Q: The target is thioredoxin-dependent peroxiredoxin: MSELKIGDPAPDFNLAADGGRTIKLSDCRGKAVVVYFYPKDDTPGCTTEAQSFSALKPEFDALGVRIIGISPDTAAKHDRFKAKHGLAVDLAADTDSATCAAYGVWAEKSMYGKTYMGVERSTFLIKADGTIAQIWRKVKVPGHAEAILEAARGL

The starting binder is a nanobody, numbered sequentially along its chain: EVQLLESGGGEVQPGGSLRLSCAASGFTVGSSIMSWYRQAPGKQREWVSVIERDGSTDYAESVKGRFTISRDNAKNTLYLQMSSLRAEDTAVYYCTSWQNDPRRPGTSYIYWGQGTLVTVKP

Predicted structure:
């Protein structure tokens, strides 16, 4: 299957999330959605990314744009991560990695000669009708949340 | 069918103790991630404690050292032992479990009990 492209319908998901909630993408119709994928709770880059989105959440709220972070960590780990860092974004638990795979961000990684599966840091801006407006792949965290906000303003 | 039935709530004096129980059916407690949440009147629901599949536990800062989560796999029951109770612990306490749906990739379910009221009187 080829990679997701701008204009494609975003794959649906129905995931346990922090706060004992469930997040279903198809329930978000009528609002644009930022879905960002990150490798692992409570690592420096992932923490900085979540903090950056949390700091900008009032601006996203003013635009009516929802922010959802997704990683393979459990909802319980998301609860701990949010509480530890005072994060404001919703975090969904893709513990079977199926949502990461459907978005094409579950990839083979190599570290010191060993291979493992992991998340390639990526962000999808999804329009209110559920179609993909923009895609960022292999994201570098500095400045990223600000770039997403600017893109969301241009919807 | 997954069911969670909490019990053990009631009125208690400050400094007192209660043990909450959550009888589970339709799944095995020891193979699930289970949590306690609570909701005080007029406040948002907050996470209290978790026990992971491997038995590791964690707690919200406000209850560390006073509350202990545990499970009894033979009785298929989750517990929350509460001690040194304070007025701010007054809330409805909820047992939860969440599970991936093995037949529907990218789908998970969160199951909630009905809650049990804990009141810490002045």
């Amino acid at each position: 299957m080829s990679e997701l492209k701008i204009g494609d319908p975003a794959p649906d998901f129905n995931l346990a999330a922090d706060g004992g909630r469930t997040i279903k993408l198809s329930d978000c119709r009528g609002k644009a959605v930022v879905v960002y994928f990150y490798p692992k709770d409570d690592t420096p880059g992932c923490t900085t990314e979540a903090q950056s989105f949390s700091a900008l959440k009032p601006e996203f709220d003013a635009l009516g744009v929802r922010i959802i972070g997704i990683s393979p960590d459990t909802a319980a780990k998301h609860d701990r991560f949010k509480a530890k860092h005072g994060l404001a974004v919703d975090l969904a638990a893709d513990t079977d990695s199926a949502t990461c795979a459907a978005y094409g961000v579950w990839a083979e990684k190599s570290m010191y000669g060993k291979t493992y599966m992991g998340v390639e840091r990526s962000t999808f801006l999804i329009k209110a009708d559920g179609t993909i407006a923009q895609i960022w792949r292999k994201v570098k965290v500095p400045g990223h949340a600000e770039a997403i906000l600017e893109a969301a303003r241009g919807l | 069918e997954v069911q969670l039935l909490e019990s053990g709530g009631g009125e208690v004096q400050p400094g007192g103790s209660l043990r909450l129980s959550c009888a589970a059916s339709g799944f095995t407690v020891g193979s699930s991630i289970m949590s306690w949440y609570r909701q005080a009147p007029g406040k948002q629901r907050e996470w209290v404690s978790v026990i992971e599949r491997d038995g590791s536990t964690d707690y919200a800062e406000s209850v560390k050292g006073r509350f202990t989560i545990s499970r009894d796999n033979a009785k298929n029951t989750l517990y929350l032992q509460m001690s040194s109770l304070r007025a701010e612990d007054t809330a409805v306490y909820y047992c939860t479990s969440w599970q991936n749906d093995p037949r529907r990739p990218g789908t998970s379910y969160i199951y909630w009990g009905q809650g049990t009221l804990v009141t810490v009187k002045p």

A: All the structures and outcomes that follow are computed predictions, not measurements.

Q: The starting nanobody is the first reference. Its Y109, in CDR3, has no steady contact with the target. What does Y109R do?

A: The variant is predicted to bind worse. It cannot be placed on the target with confidence, and the contacts offer no explanation for the loss. Y109 stays.

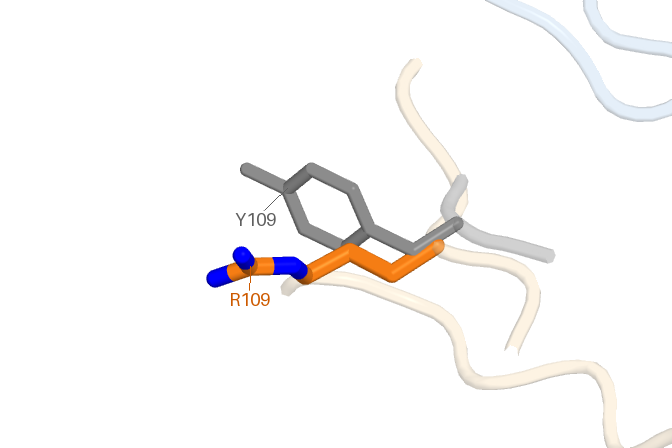
Y109R is shown with the old side chain in gray and the new in orange; target residues, blue in the close-ups, are too distant to appear here. In every panel, a dashed line is a polar contact in that particular model; the text follows the consensus of the predictions, so the two can differ.

Q: In CDR3, W98 rests against the target's A16, T74, A75 and T95, and T107 against its N14. How does W98L+T107S fare?

A: Predicted binding is greatly reduced, and no reliable pose emerges. Leucine may lose the broad packing of the tryptophan ring while offering nothing in return, but the effects of the two substitutions cannot be separated. Neither is kept.

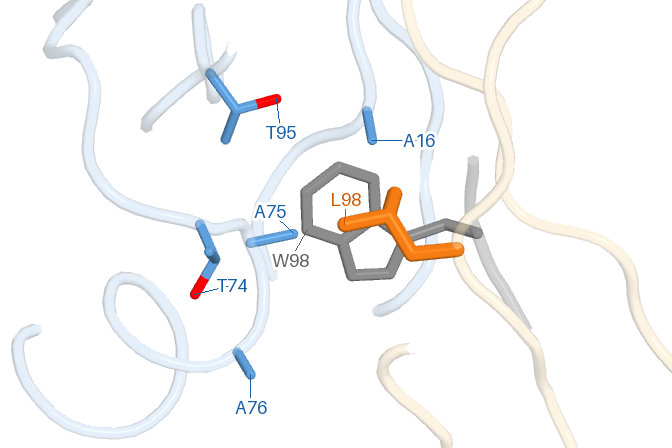
W98L is overlaid on the earlier design's pose, beside target residues A16, T74, A75, A76 and T95.

Q: What about V29I, at a CDR1 position that makes no consistent contact with the target?

A: It is expected to hurt, and the modelled placement is uncertain. The added methyl group might disturb how the loop packs, though no target contact accounts for the result. Valine is retained.

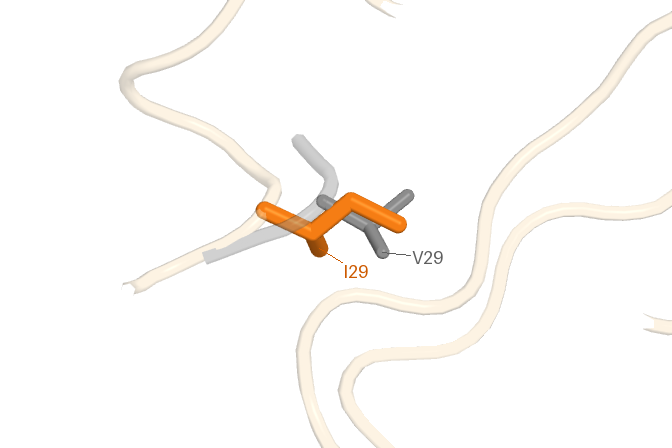
V29I appears with no target residue near enough to draw.

Q: I110 in CDR3 lies against the target's A16, G20 and R21. What happens with I110T?

A: This is a far poorer predicted binder, with no dependable pose to inspect. Threonine keeps the branching of isoleucine but brings a polar hydroxyl, which probably suits this patch less well. The starting design remains the reference.

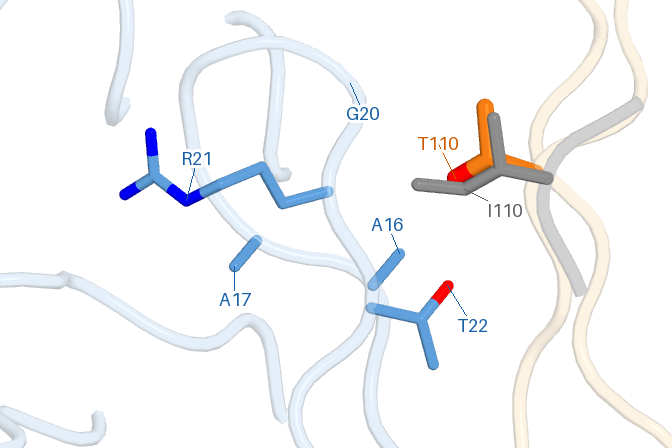
I110T is shown with target residues A16, A17, G20, R21 and T22.

Q: W98E puts an acid in place of the ring that meets the target's A16, T74, A75 and T95. What is the prediction?

A: Predicted binding is improved, and this variant becomes the reference. E98 still touches A16, T74 and A75, and it adds a hydrogen bond to the backbone of A75. The T95 contact goes, as does the one between the binder's I110 and the target's R21. A carboxylate can accept hydrogen bonds from backbone NH groups, which neither tryptophan nor leucine side chains do well. That polar anchor on the target's helix plausibly outweighs the lost packing.

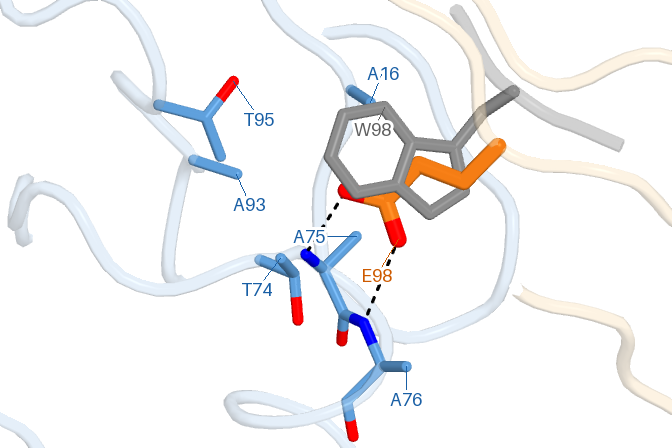
W98E sits among target residues A16, T74, A75, A76, A93 and T95.

Q: With E98 in place, the binder's Y109 just grazes the target's A16. How does Y109I compare?

A: It is predicted to bind worse, so tyrosine is retained. I109 makes no lasting contact with the target. Losing so faint a touch explains little, and an effect on the shape of CDR3 is only a possibility.

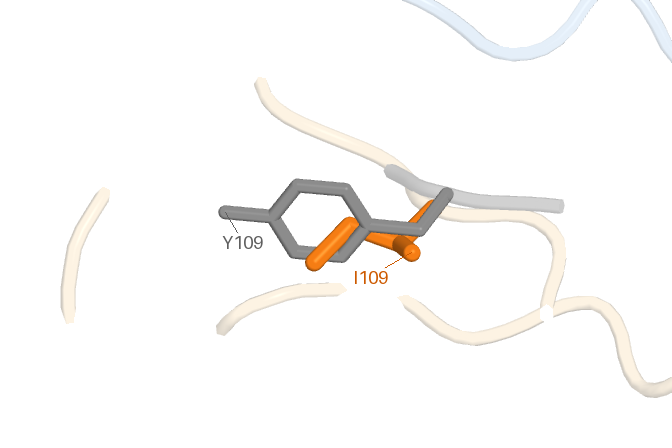
Y109I is drawn alone, with no target residue close by.

Q: D58 in CDR2 presses against the target's R80 and forms a salt bridge with it. Does D58E change anything?

A: Predicted binding is essentially unchanged. E58 preserves both the packing and the salt bridge, which suggests that the flexible arginine can accommodate either length of acid. The reference keeps D58.

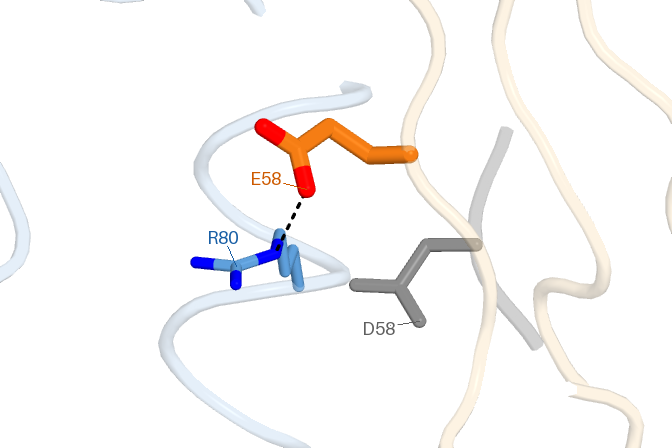
D58E is shown next to the target's R80.

Q: S108 in CDR3 makes a backbone-to-backbone hydrogen bond with the target's N14 and also bonds to the backbone of its A16. What comes of S108L?

A: The result is a better predicted binder and the new reference. L108 trades those bonds for packing against the target's T95 and a hydrogen bond from its own backbone to that residue. Meanwhile the binder's N100 loses its hydrogen bond to T95. The loop appears to settle differently, and burying leucine against the threonine may more than repay the polar contacts given up.

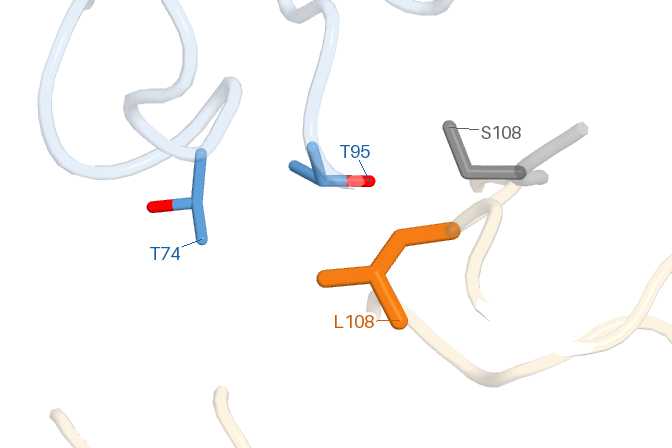
S108L is shown near target residues T74 and T95, with the old binder overlaid on the new pose.

Q: L108G removes the side chain that now leans on the target's T95. How does that turn out?

A: Predicted binding falls sharply, and L108 stays. G108 recovers the backbone pairing with the target's N14 but loses the T95 contacts. That pairing seems unable to replace leucine's packing, and glycine may also make the loop more costly to hold in shape.

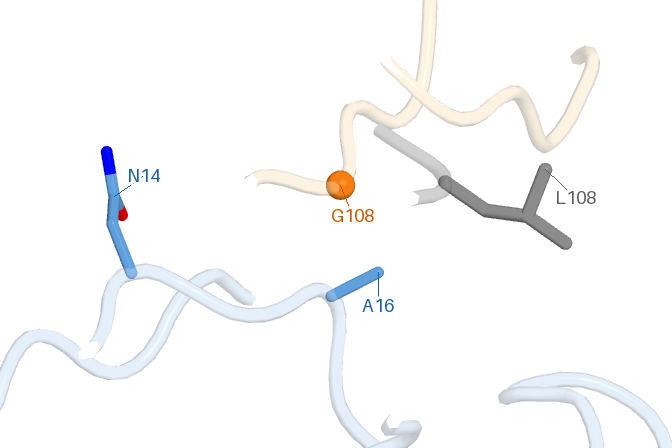
L108G appears with target residues N14 and A16, the old binder superimposed on the new pose.

Q: I33 in CDR1 touches the target's T74, while the backbone of G106 in CDR3 now hydrogen bonds to its T95. What of I33Q+G106N?

A: The pair is expected to hurt badly and is dropped. No trustworthy pose is found. Glutamine may spoil a nonpolar contact, or asparagine may resist a backbone shape that glycine allows, but neither substitution can be singled out.

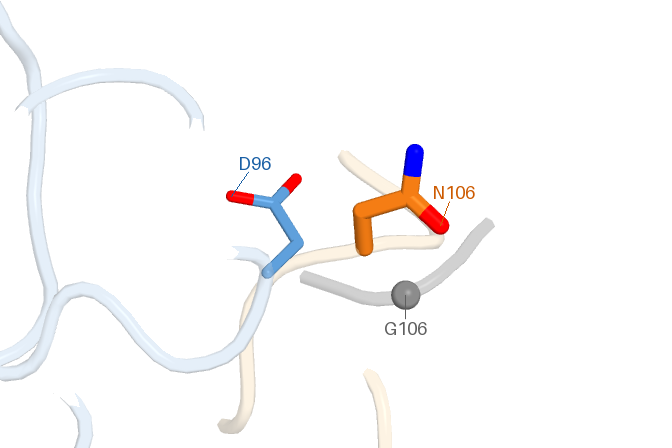
G106N is shown beside the target's D96.

Q: The binder's I110 now rests on the target's A16 and G20. What is the effect of I110L?

A: The variant is predicted to bind far worse, and isoleucine stays. L110 still meets G20 but no longer packs against A16. The two side chains have the same size and are both nonpolar, so shape is the likely issue. Isoleucine branches right next to the backbone, and moving that branch one carbon outward may leave the alanine uncovered.

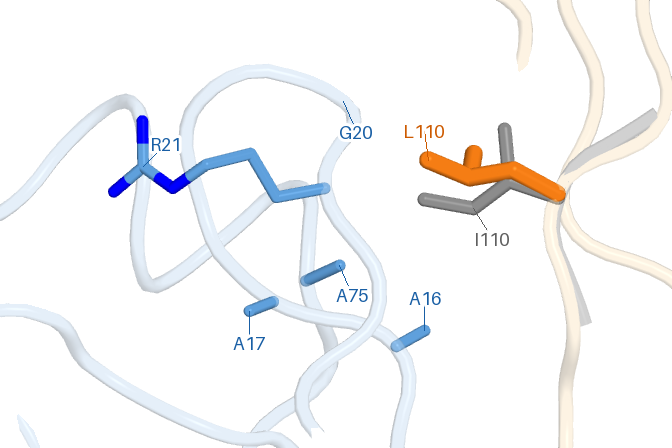
I110L is shown with target residues A16, A17, G20, R21 and A75.

Q: E52 in CDR2 forms a salt bridge with the target's R80, and T107 in CDR3 now only brushes its T95 and D96. What does E52Y+T107K give?

A: It gives a much poorer predicted binder, so the reference stands. Y52 makes only glancing contact with the target's A76, K77 and R80, and K107 scarcely reaches D96. The binder's I33 also loses its contact with T74, and its V50 with R80. The missing salt bridge and loosened packing are likely causes, although the lysine could contribute too.

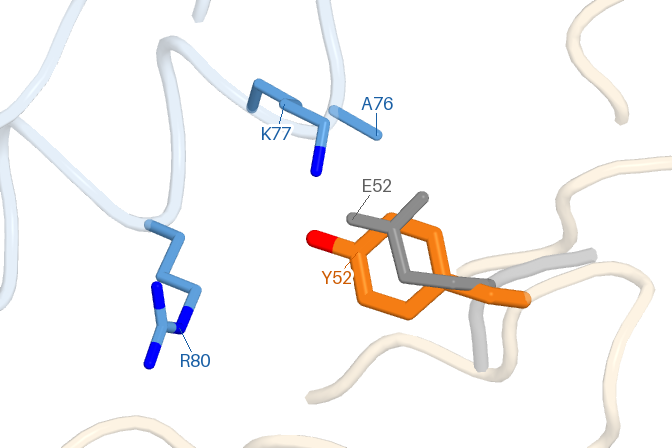
E52Y appears alongside target residues A76, K77 and R80.

Q: Neither R103 nor Y109, both in CDR3, holds a steady contact with the target in the reference. How does R103D+Y109R do?

A: Together they are expected to help, and both pass into the new reference. Neither D103 nor R109 touches the target consistently, so direct contacts do not explain the gain. Rearranging the charges might favor a useful loop shape. Y109R alone is predicted to hurt the starting design, but that design also lacks E98 and L108, so the credit cannot simply go to R103D.

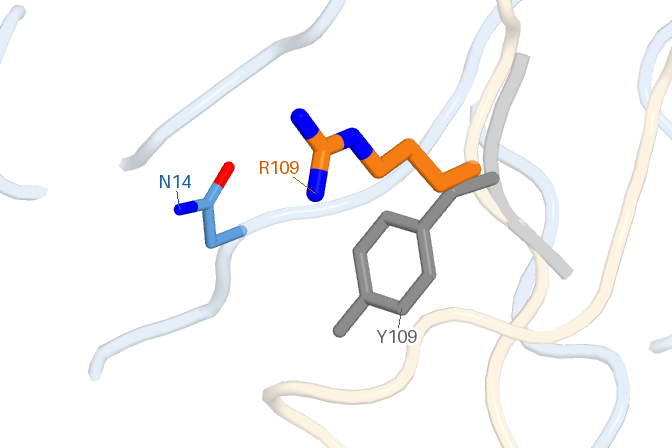
Y109R is shown near the target's N14.

Q: I33W places an aromatic ring where the binder's isoleucine meets the target's T74. What follows?

A: Predicted binding is reduced by a wide margin, and the binder's position on the target becomes uncertain. Tryptophan may be too bulky for the space beside T74, though without a reliable pose that remains a guess. I33 is kept.

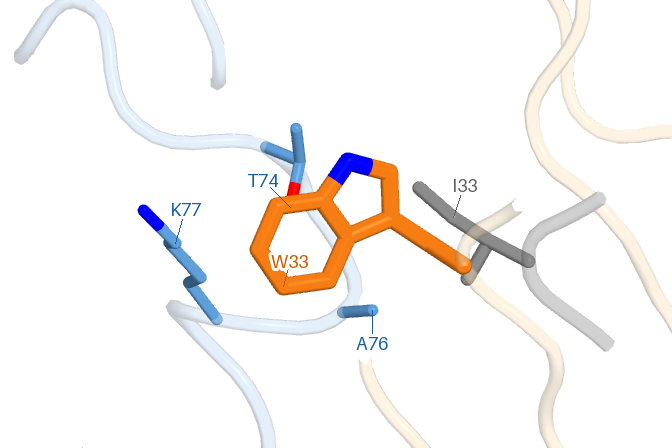
I33W is drawn with target residues T74, A76 and K77.

Q: L108S returns the starting serine to the position where leucine lies against the target's T95. How does it compare now?

A: It is predicted to bind much worse, so leucine remains. The pose shifts, and S108 again bonds to the backbones of the target's N14 and A16. The binder's V50 gains packing against A76, its E98 against A16, and its N100 regains the hydrogen bond to T95. However, the binder's R104 loses both its packing and its hydrogen bond with the target's N14. Several contacts return without rescuing the variant, which suggests that the arrangement supported by leucine is worth more than all of them.

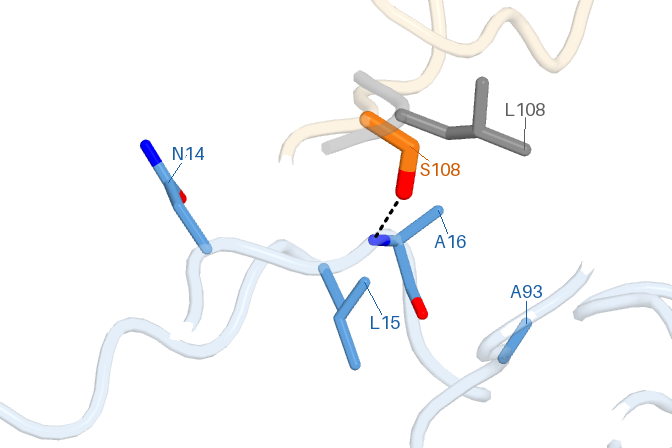
L108S is shown with target residues N14, L15, A16 and A93, the old binder overlaid on the new pose.

Q: In the reference, N100 in CDR3 has no regular partner on the target. What does N100R do?

A: Predicted binding stays about the same. R100 finds no steady partner either, which probably explains why the extra length and charge matter so little. The substitution is not carried forward.

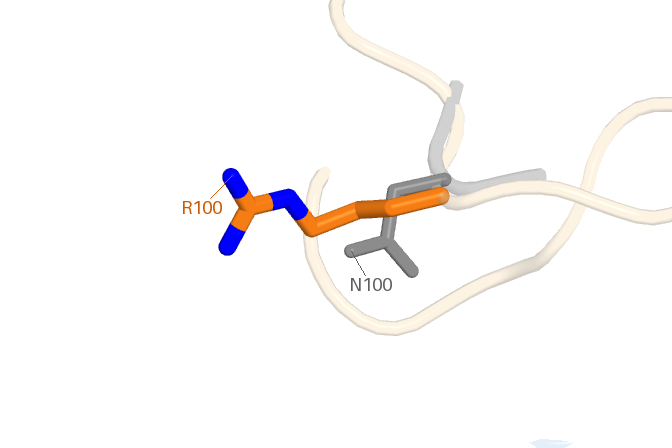
N100R appears with no target residue close enough to include.

Q: D58S puts a small, neutral side chain in place of the acid that packs and forms a salt bridge with the target's R80. What is the outcome?

A: It is expected to hurt greatly, and D58 stays. S58 still touches R80 and hydrogen bonds to it, but the salt bridge is gone. Since glutamate is tolerated at this position, the negative charge appears to be what counts, and a neutral hydrogen bond seems a weak substitute.

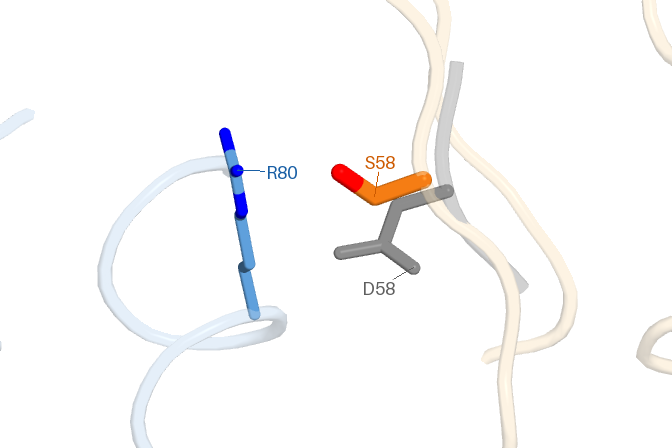
D58S is shown beside the target's R80.

Q: I110V takes one carbon from the side chain that covers the target's A16 and G20. How does that fare?

A: Predicted binding is roughly unchanged, and the reference keeps I110. V110 holds the G20 contact but not the one with A16, and the binder's framework residue Y37 stops packing against G20. Leucine also loses A16 and fares far worse, so that contact alone cannot explain the pattern. Valine shares isoleucine's branch next to the backbone and lacks threonine's hydroxyl, which suggests that the site prefers a side chain that is both beta-branched and nonpolar.

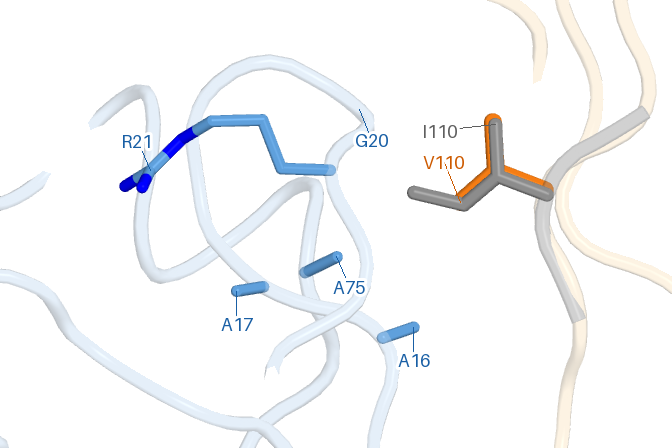
I110V sits among target residues A16, A17, G20, R21 and A75.

Q: Which design is best overall?

A: It is the one carrying W98E+R103D+S108L+Y109R. It is predicted to bind far better than the starting nanobody, and its interface is modelled with confidence.

Its sequence is: EVQLLESGGGEVQPGGSLRLSCAASGFTVGSSIMSWYRQAPGKQREWVSVIERDGSTDYAESVKGRFTISRDNAKNTLYLQMSSLRAEDTAVYYCTSEQNDPDRPGTLRIYWGQGTLVTVKP

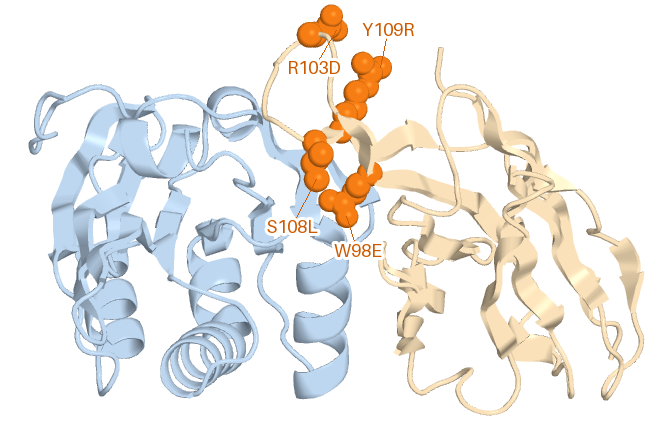
The whole final complex is shown with the target in pale blue, the binder in pale orange and the side chains that differ from the start as orange spheres.

Q: What does this target want from a binder?

A: The predictions favor acids facing the target's helix. The binder's E52 and D58 form salt bridges with the target's R80, while its W47 and V50 pack against that arginine. Either acid serves at position 58. At binder position 98, glutamate is favored, probably because it hydrogen bonds to the backbone of the target's A75 and A76.

Around those anchors, the predictions favor nonpolar side chains of moderate size: isoleucine at binder position 33 against the target's T74, leucine at 108 against T95, and isoleucine or valine at 110 over G20. The binder's Y37 and W112 bond to the backbone of the target's G20, Y37 also to its D79, and the binder's R104 to the backbone of its N14, although no variant tests those positions.

The changes to avoid in the binder are removing the charge at 58, placing tryptophan at 33, shrinking 108 to serine or glycine, and using threonine or leucine at 110. Losing the acid at 52 also looks risky, but that evidence comes only from a pair of substitutions. Positions with little or no target contact, such as 29 and 109, can still shift predicted binding, so they should not be assumed free to change.